The surface covered by the binder is built mostly from β-strands, where aliphatic side chains lie beside a lysine and an arginine, with a few loop residues completing the site. It belongs to a DUF1496 domain-containing protein from Serratia, and the binder is a nanobody (VHH). All target–binder structures here are computed models, and the binding outcomes drawn from them are predictions, not measurements.

Target sequence: MKATVLCITPSEEAVGYLTAGKQYDIESTCSDGKCVRVIDDQGDEISIFVDQSSYGKFRELPKL

Starting nanobody: QLQLVESGGGLVQPGGSLRLSCEASGFTFESRINAWYRQAPGKQRELVAFILFNGFTRYADSVKGRFTISRDNAKNTVYLQMNSLRPEDTAIYYCAKYVEDDSFRVEDYWGKGTPVTVSS

Here is the predicted structure of the unmutated complex.
Amino acid sequence: MKATVLCITPSEEAVGYLTAGKQYDIESTCSDGKCVRVIDDQGDEISIFVDQSSYGKFRELPKL
Amino acid sequence: QLQLVESGGGLVQPGGSLRLSCEASGFTFESRINAWYRQAPGKQRELVAFILFNGFTRYADSVKGRFTISRDNAKNTVYLQMNSLRPEDTAIYYCAKYVEDDSFRVEDYWGKGTPVTVSS
């Protein structure tokens, strides 16, 4: 079962490249375990910090 | 005590319908995510559907168009309307509630499950 990160609410600055309700595949995990890397809506790799992200609110869920 | 209780499962013929309910009690914070999972015999638990606090819903491809997740906040209840049921929908269905606490941590709560059998 592949894990994803769900965008619950993108920050105002992130609405152009992250979408509320969309699951993003986890491409890798940061070495300290505090973030995951995903490909955003524009095709760029970004880092999502598990507890607090400047990109918005996120939650890890299994892929639908 | 924080509790989720599923109900509405049972035995149904293919093509039939069931409505599952997940009643929550003891929670003081609004859910960020309410979800339904299922686990068929011999398989891993899989995510079926979820609803966000803002009302957005998502569904697994295998149930899209047949299942509808919904929420009644006045009753603290989340529903899964299951139509056009197939034998492959046979599983124990679990609801889950993801709640953000005061420290910005999201906690997961699970029900005990309600069995659904779709058989001719």

Residues are numbered sequentially along each chain, not by an antibody scheme. Each mutant of the nanobody is made from, and compared with, the best design so far, called the reference.

F104Q changes Phe104 in CDR3, which only grazes target Asp51 and Lys57. With F104Q in place, predicted binding is about the same as for the reference. Gln104 just brushes target Lys57, suggesting that neither side chain contributes much, and the substitution is not kept.

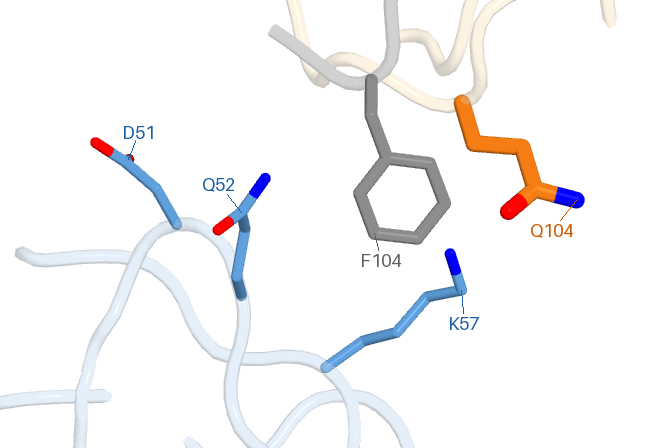
F104Q, with the old side chain in gray, the new one in orange, and target Asp51, Gln52 and Lys57 in blue. Here and below, any dashes link polar atoms that lie close in one sampled model; the description keeps to bonds found in a majority of the models.

F50R replaces Phe50 of CDR2, which rests against target Leu6, Gln23, Leu61 and Leu64. Per the model, F50R probably lowers affinity sharply. The mutant cannot be placed reliably on the target, plausibly because burying a charge among leucines is costly.

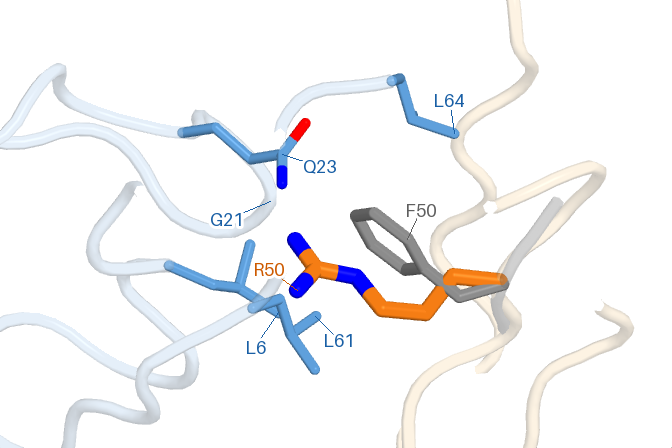
F50R overlaid on the reference pose, with target Leu6, Gly21, Gln23, Leu61 and Leu64.

I33E/E100W alters Ile33 in CDR1, which contacts target Leu6, Ile8 and Arg59, and Glu100 in CDR3, which forms a salt bridge with target Lys57. The pair leaves the binder's predicted hold far looser. No dependable pose emerges. A carboxylate on a nonpolar patch, the loss of the salt bridge or the bulk of tryptophan could each be responsible.

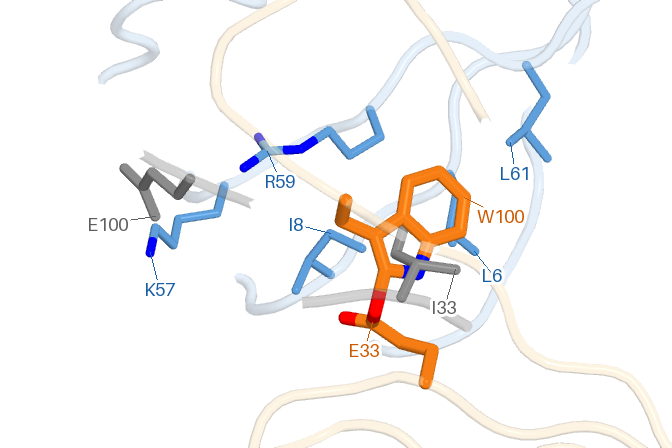
I33E/E100W with target Leu6, Ile8, Lys57, Arg59 and Leu61.

I33R changes Ile33 alone, at its contact with target Leu6, Ile8 and Arg59. Once I33R is made, the modeled interaction is severely undermined. The binding geometry is uncertain, but arginine would bring a positive charge close to both hydrophobic side chains and target Arg59.

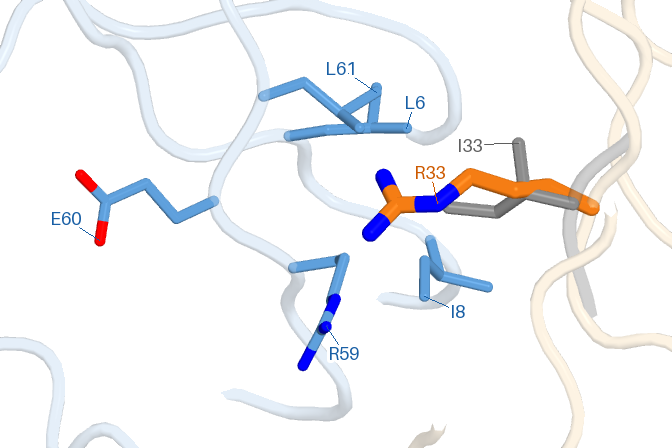
I33R overlaid on the reference pose, with target Leu6, Ile8, Arg59, Glu60 and Leu61.

I33L puts an isomer of isoleucine against the same patch. It leaves the nanobody, by prediction, an about equally good binder. Leu33 retains only target Leu6, while binder Leu47 and Glu100 gain packing against target Pro62 and Lys57, respectively. Either aliphatic shape seems acceptable, and Ile33 stays.

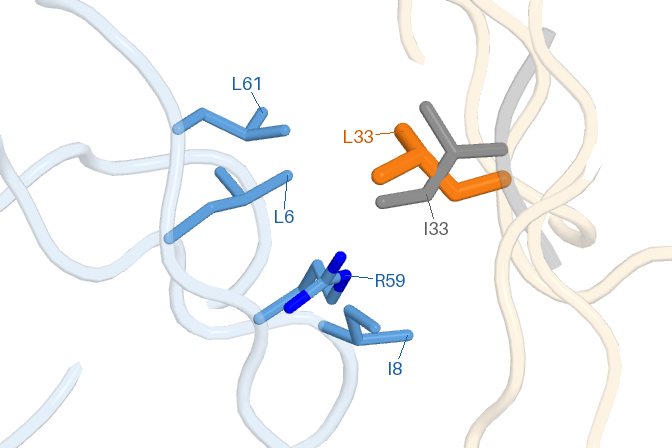
I33L with target Leu6, Ile8, Arg59 and Leu61.

L52W enlarges Leu52 of CDR2, which lies against target Gly21. For this mutant, the predicted strength of binding shrinks greatly. The model settles on no trustworthy arrangement. Contact with glycine means a close approach to the backbone, which may leave no room for an indole.

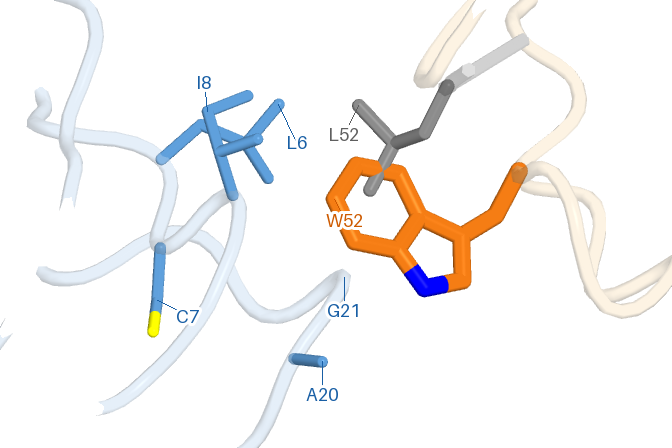
L52W with target Leu6, Cys7, Ile8, Ala20 and Gly21.

F50L/F56Y changes Phe50, set among the target's leucines and Gln23, and Phe56, also in CDR2, which covers target Ala20. With both in place, predicted binding is far weaker than for the reference. New contacts cannot be assigned with confidence. Leu50 may underfill the space left by the ring, although its effect cannot be separated from that of Tyr56.

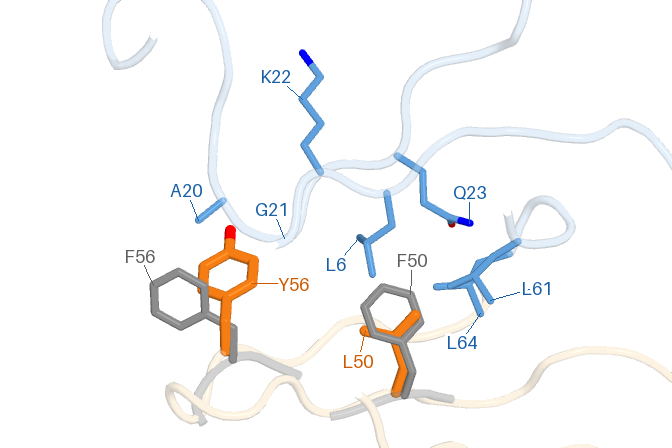
F50L/F56Y with target Leu6, Ala20, Gly21, Lys22, Gln23, Leu61 and Leu64.

F104G removes the side chain that skims target Asp51 and Lys57. Per the model, F104G probably boosts affinity by a wide margin, and this mutant becomes the reference. The Gly104 backbone hydrogen-bonds to target Lys57, binder Arg105 gains packing and a salt bridge with target Asp51, and binder Leu47 meets target Pro62. Since glutamine brings no such gain, the likely cause is glycine's small size or flexibility, which could let CDR3 settle closer.

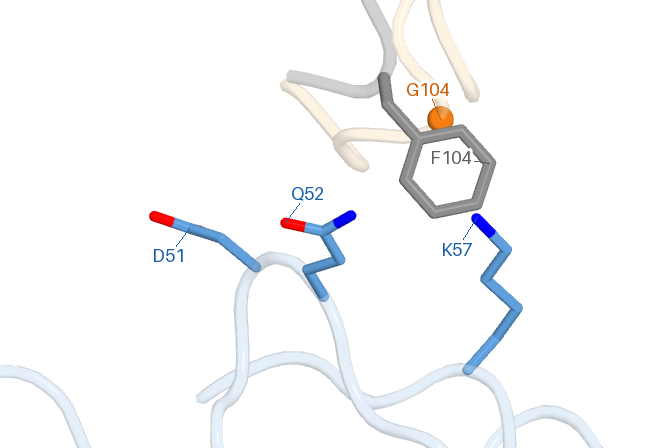
F104G with target Asp51, Gln52 and Lys57.

F50Y adds a hydroxyl to Phe50, which in this reference touches target Leu6, Leu61 and Leu64. F50Y leaves the computed hold on the target looser. Tyr50 contacts target Leu6, Gln23 and Leu64 but not Leu61, and it hydrogen-bonds to the backbone of target Gly21 while binder Arg58 loses its own bond there. The hydroxyl appears merely to trade one bond for another while shifting the ring.

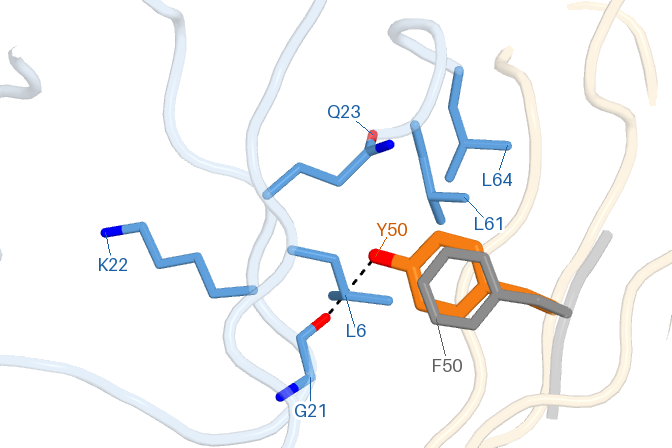
F50Y with target Leu6, Gly21, Lys22, Gln23, Leu61 and Leu64.

F56I exchanges the ring over target Ala20 for a branched aliphatic side chain. Once F56I is made, the predicted interaction is strengthened, and the substitution is carried forward. Ile56 rests on the same alanine. A compact side chain may fit that small residue better, but the contacts do not explain the gain.

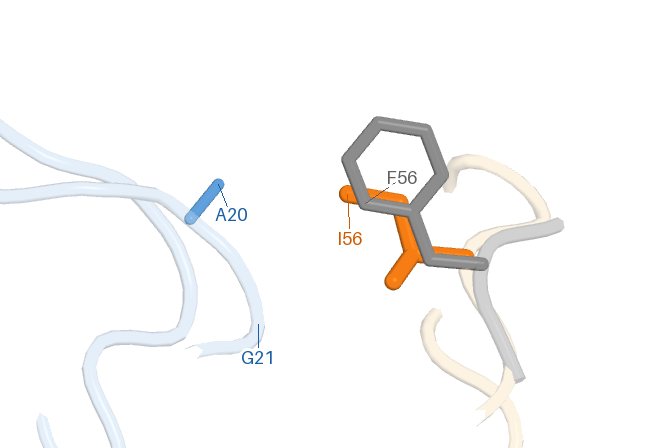
F56I with target Ala20 and Gly21.

F50H/Y59F alters Phe50, against target Leu6, Gln23, Leu61 and Leu64, and Tyr59 of CDR2, which scarcely reaches target Leu64. The pair is expected to leave the nanobody a much weaker binder. Its placement is unresolved. A smaller, polar ring among leucines is the likelier cause, though neither substitution is tested alone.

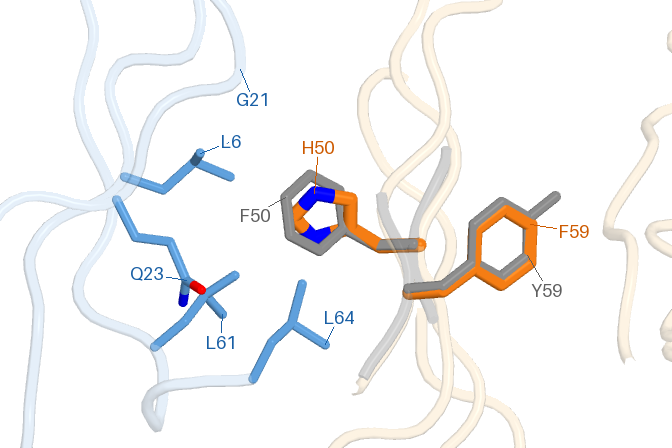
F50H/Y59F overlaid on the reference pose, with target Leu6, Gly21, Gln23, Leu61 and Leu64.

Y98K replaces Tyr98 of CDR3, which leans on target Arg59 and Leu61. For this mutant, the computed strength of binding falls steeply. No reliable complex is obtained. Lysine presumably gives up the ring's broad packing surface and is repelled by the target's arginine.

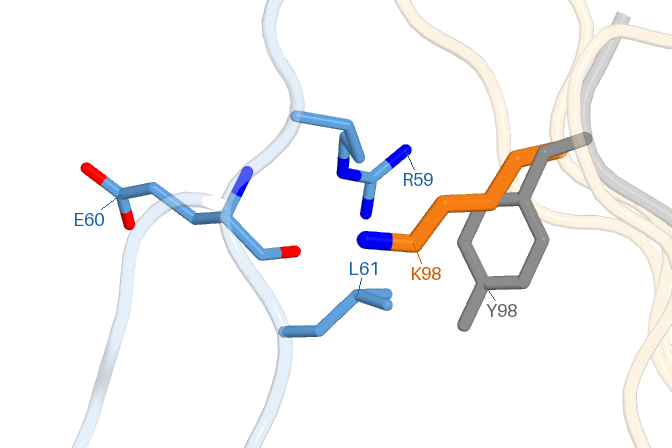
Y98K overlaid on the reference pose, with target Arg59, Glu60 and Leu61.

F53S/V106I changes Phe53 of CDR2, which touches target Ile8, and Val106 of CDR3, which contacts target Ile8, Lys57 and Arg59 and forms a backbone hydrogen bond with that arginine. With the pair in place, predicted binding is stronger, and both substitutions enter the reference. Ser53 makes no lasting contact, Ile106 keeps the hydrogen bond and the packing with target Lys57 and Arg59, and binder Arg58 parts from target Leu64. These contacts do not account for the improvement, and neither substitution can be credited alone.

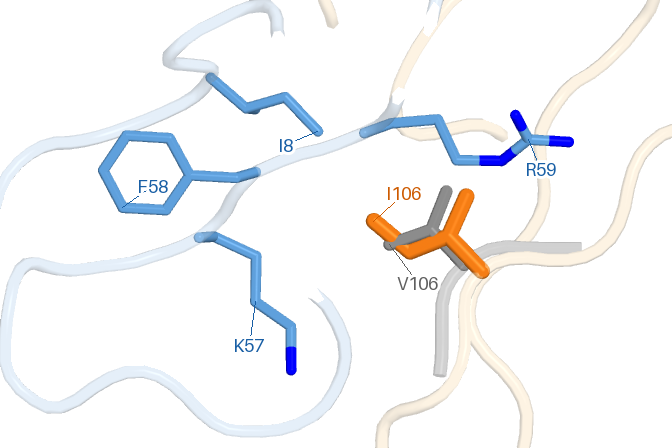
V106I with target Ile8, Lys57, Phe58 and Arg59.

R32L replaces Arg32 of CDR1, which now lies against target Ile8 and in the starting design sits near the like charge of target Lys57. Per the model, R32L probably has little effect on affinity, and the reference stands. Leu32 keeps the contact with target Ile8, but binder Phe50 loses target Leu61, and binder Gly104 its bond to target Lys57. These losses may offset any benefit of removing the charge.

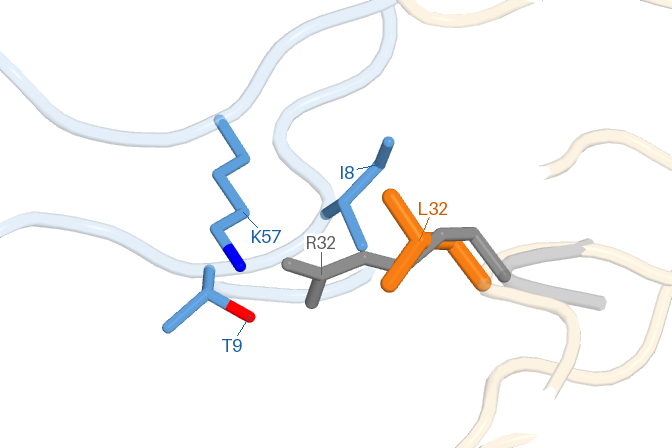
R32L with target Ile8, Thr9 and Lys57.

S53Y/I106M alters Ser53, which has no steady partner, and Ile106, which lies along target Lys57 and Arg59. The pair leaves the modeled hold looser. Tyr53 meets target Ile8 and hydrogen-bonds to target Thr9. Met106 keeps the packing and backbone bond with target Arg59, but target Lys57 loses both this side chain and its bond to binder Gly104. The losses in CDR3 may outweigh the gains in CDR2, although the two effects are not isolated.

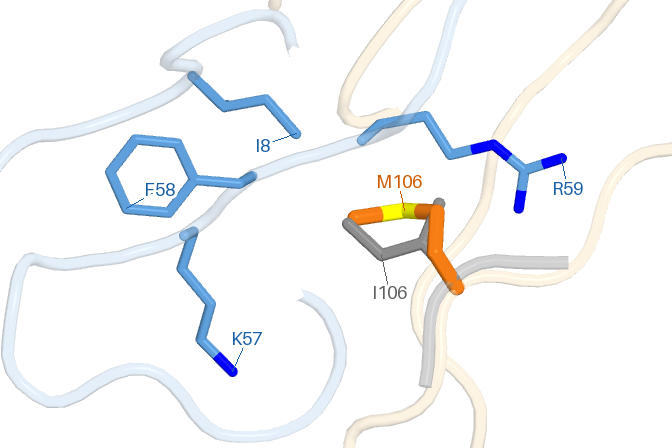
I106M with target Ile8, Lys57, Phe58 and Arg59.

F50W/E100S enlarges Phe50, amid the target's leucines and Gln23, and shortens Glu100, the salt-bridge partner of target Lys57. Once both are made, the predicted interaction is badly undermined. The model offers no convincing pose. Crowding by the indole, loss of the charge pair, or both may be the cause.

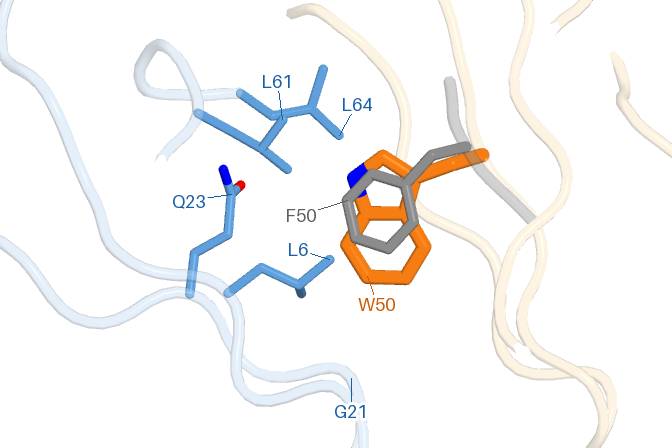
F50W with target Leu6, Gly21, Gln23, Leu61 and Leu64.

L52W is made in the current reference, where Leu52 only lightly brushes target Leu6, Cys7, Ile8 and Gly21. It leaves the nanobody a far weaker binder in the prediction. As before, the complex is poorly defined, suggesting that even a lightly engaged position can lack room for a large ring.

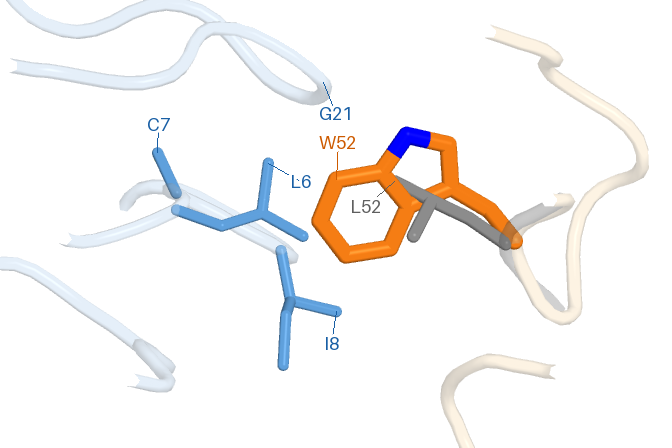
L52W overlaid on the reference pose, with target Leu6, Cys7, Ile8 and Gly21.

The best design of the series carries F53S/F56I/F104G/V106I. It is predicted to bind far better than the starting nanobody, and its interface is modeled with confidence.

Final nanobody: QLQLVESGGGLVQPGGSLRLSCEASGFTFESRINAWYRQAPGKQRELVAFILSNGITRYADSVKGRFTISRDNAKNTVYLQMNSLRPEDTAIYYCAKYVEDDSGRIEDYWGKGTPVTVSS

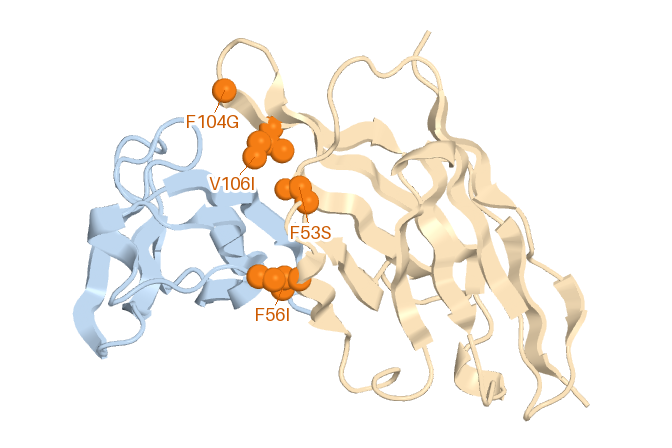
The whole final complex, with the target in pale blue, the binder in pale orange and the side chains that differ from the start as orange spheres.

The predictions favor a binder that covers target Leu6, Ile8, Leu61 and Leu64 with well-fitted, uncharged side chains: phenylalanine at 50, isoleucine or leucine at 33, and tyrosine at 98. Isoleucine at 56 is preferred to phenylalanine over target Ala20. Framework residues Tyr37, Leu47 and Ala60 extend the packing along the target's C-terminal stretch, while binder Gln44 and Arg58 bond to the backbone of target Met1 and Gly21, respectively, though none of these is varied.

Across the charged part of the site, the favored design pairs binder Glu100, Arg105 and Asp108 with target Lys57, Asp51 and Arg59, respectively. Glycine at 104 gives the largest predicted gain and bonds through its backbone to target Lys57. Isoleucine at 106, favored together with serine at 53, keeps a backbone bond to target Arg59.

The predictions disfavor arginine at binder position 33, lysine at 98, tryptophan at 52 and every replacement of Phe50 tested, alone or in a pair. They also argue against adding a hydrogen bond at the expense of existing contacts with target Gly21 or Lys57.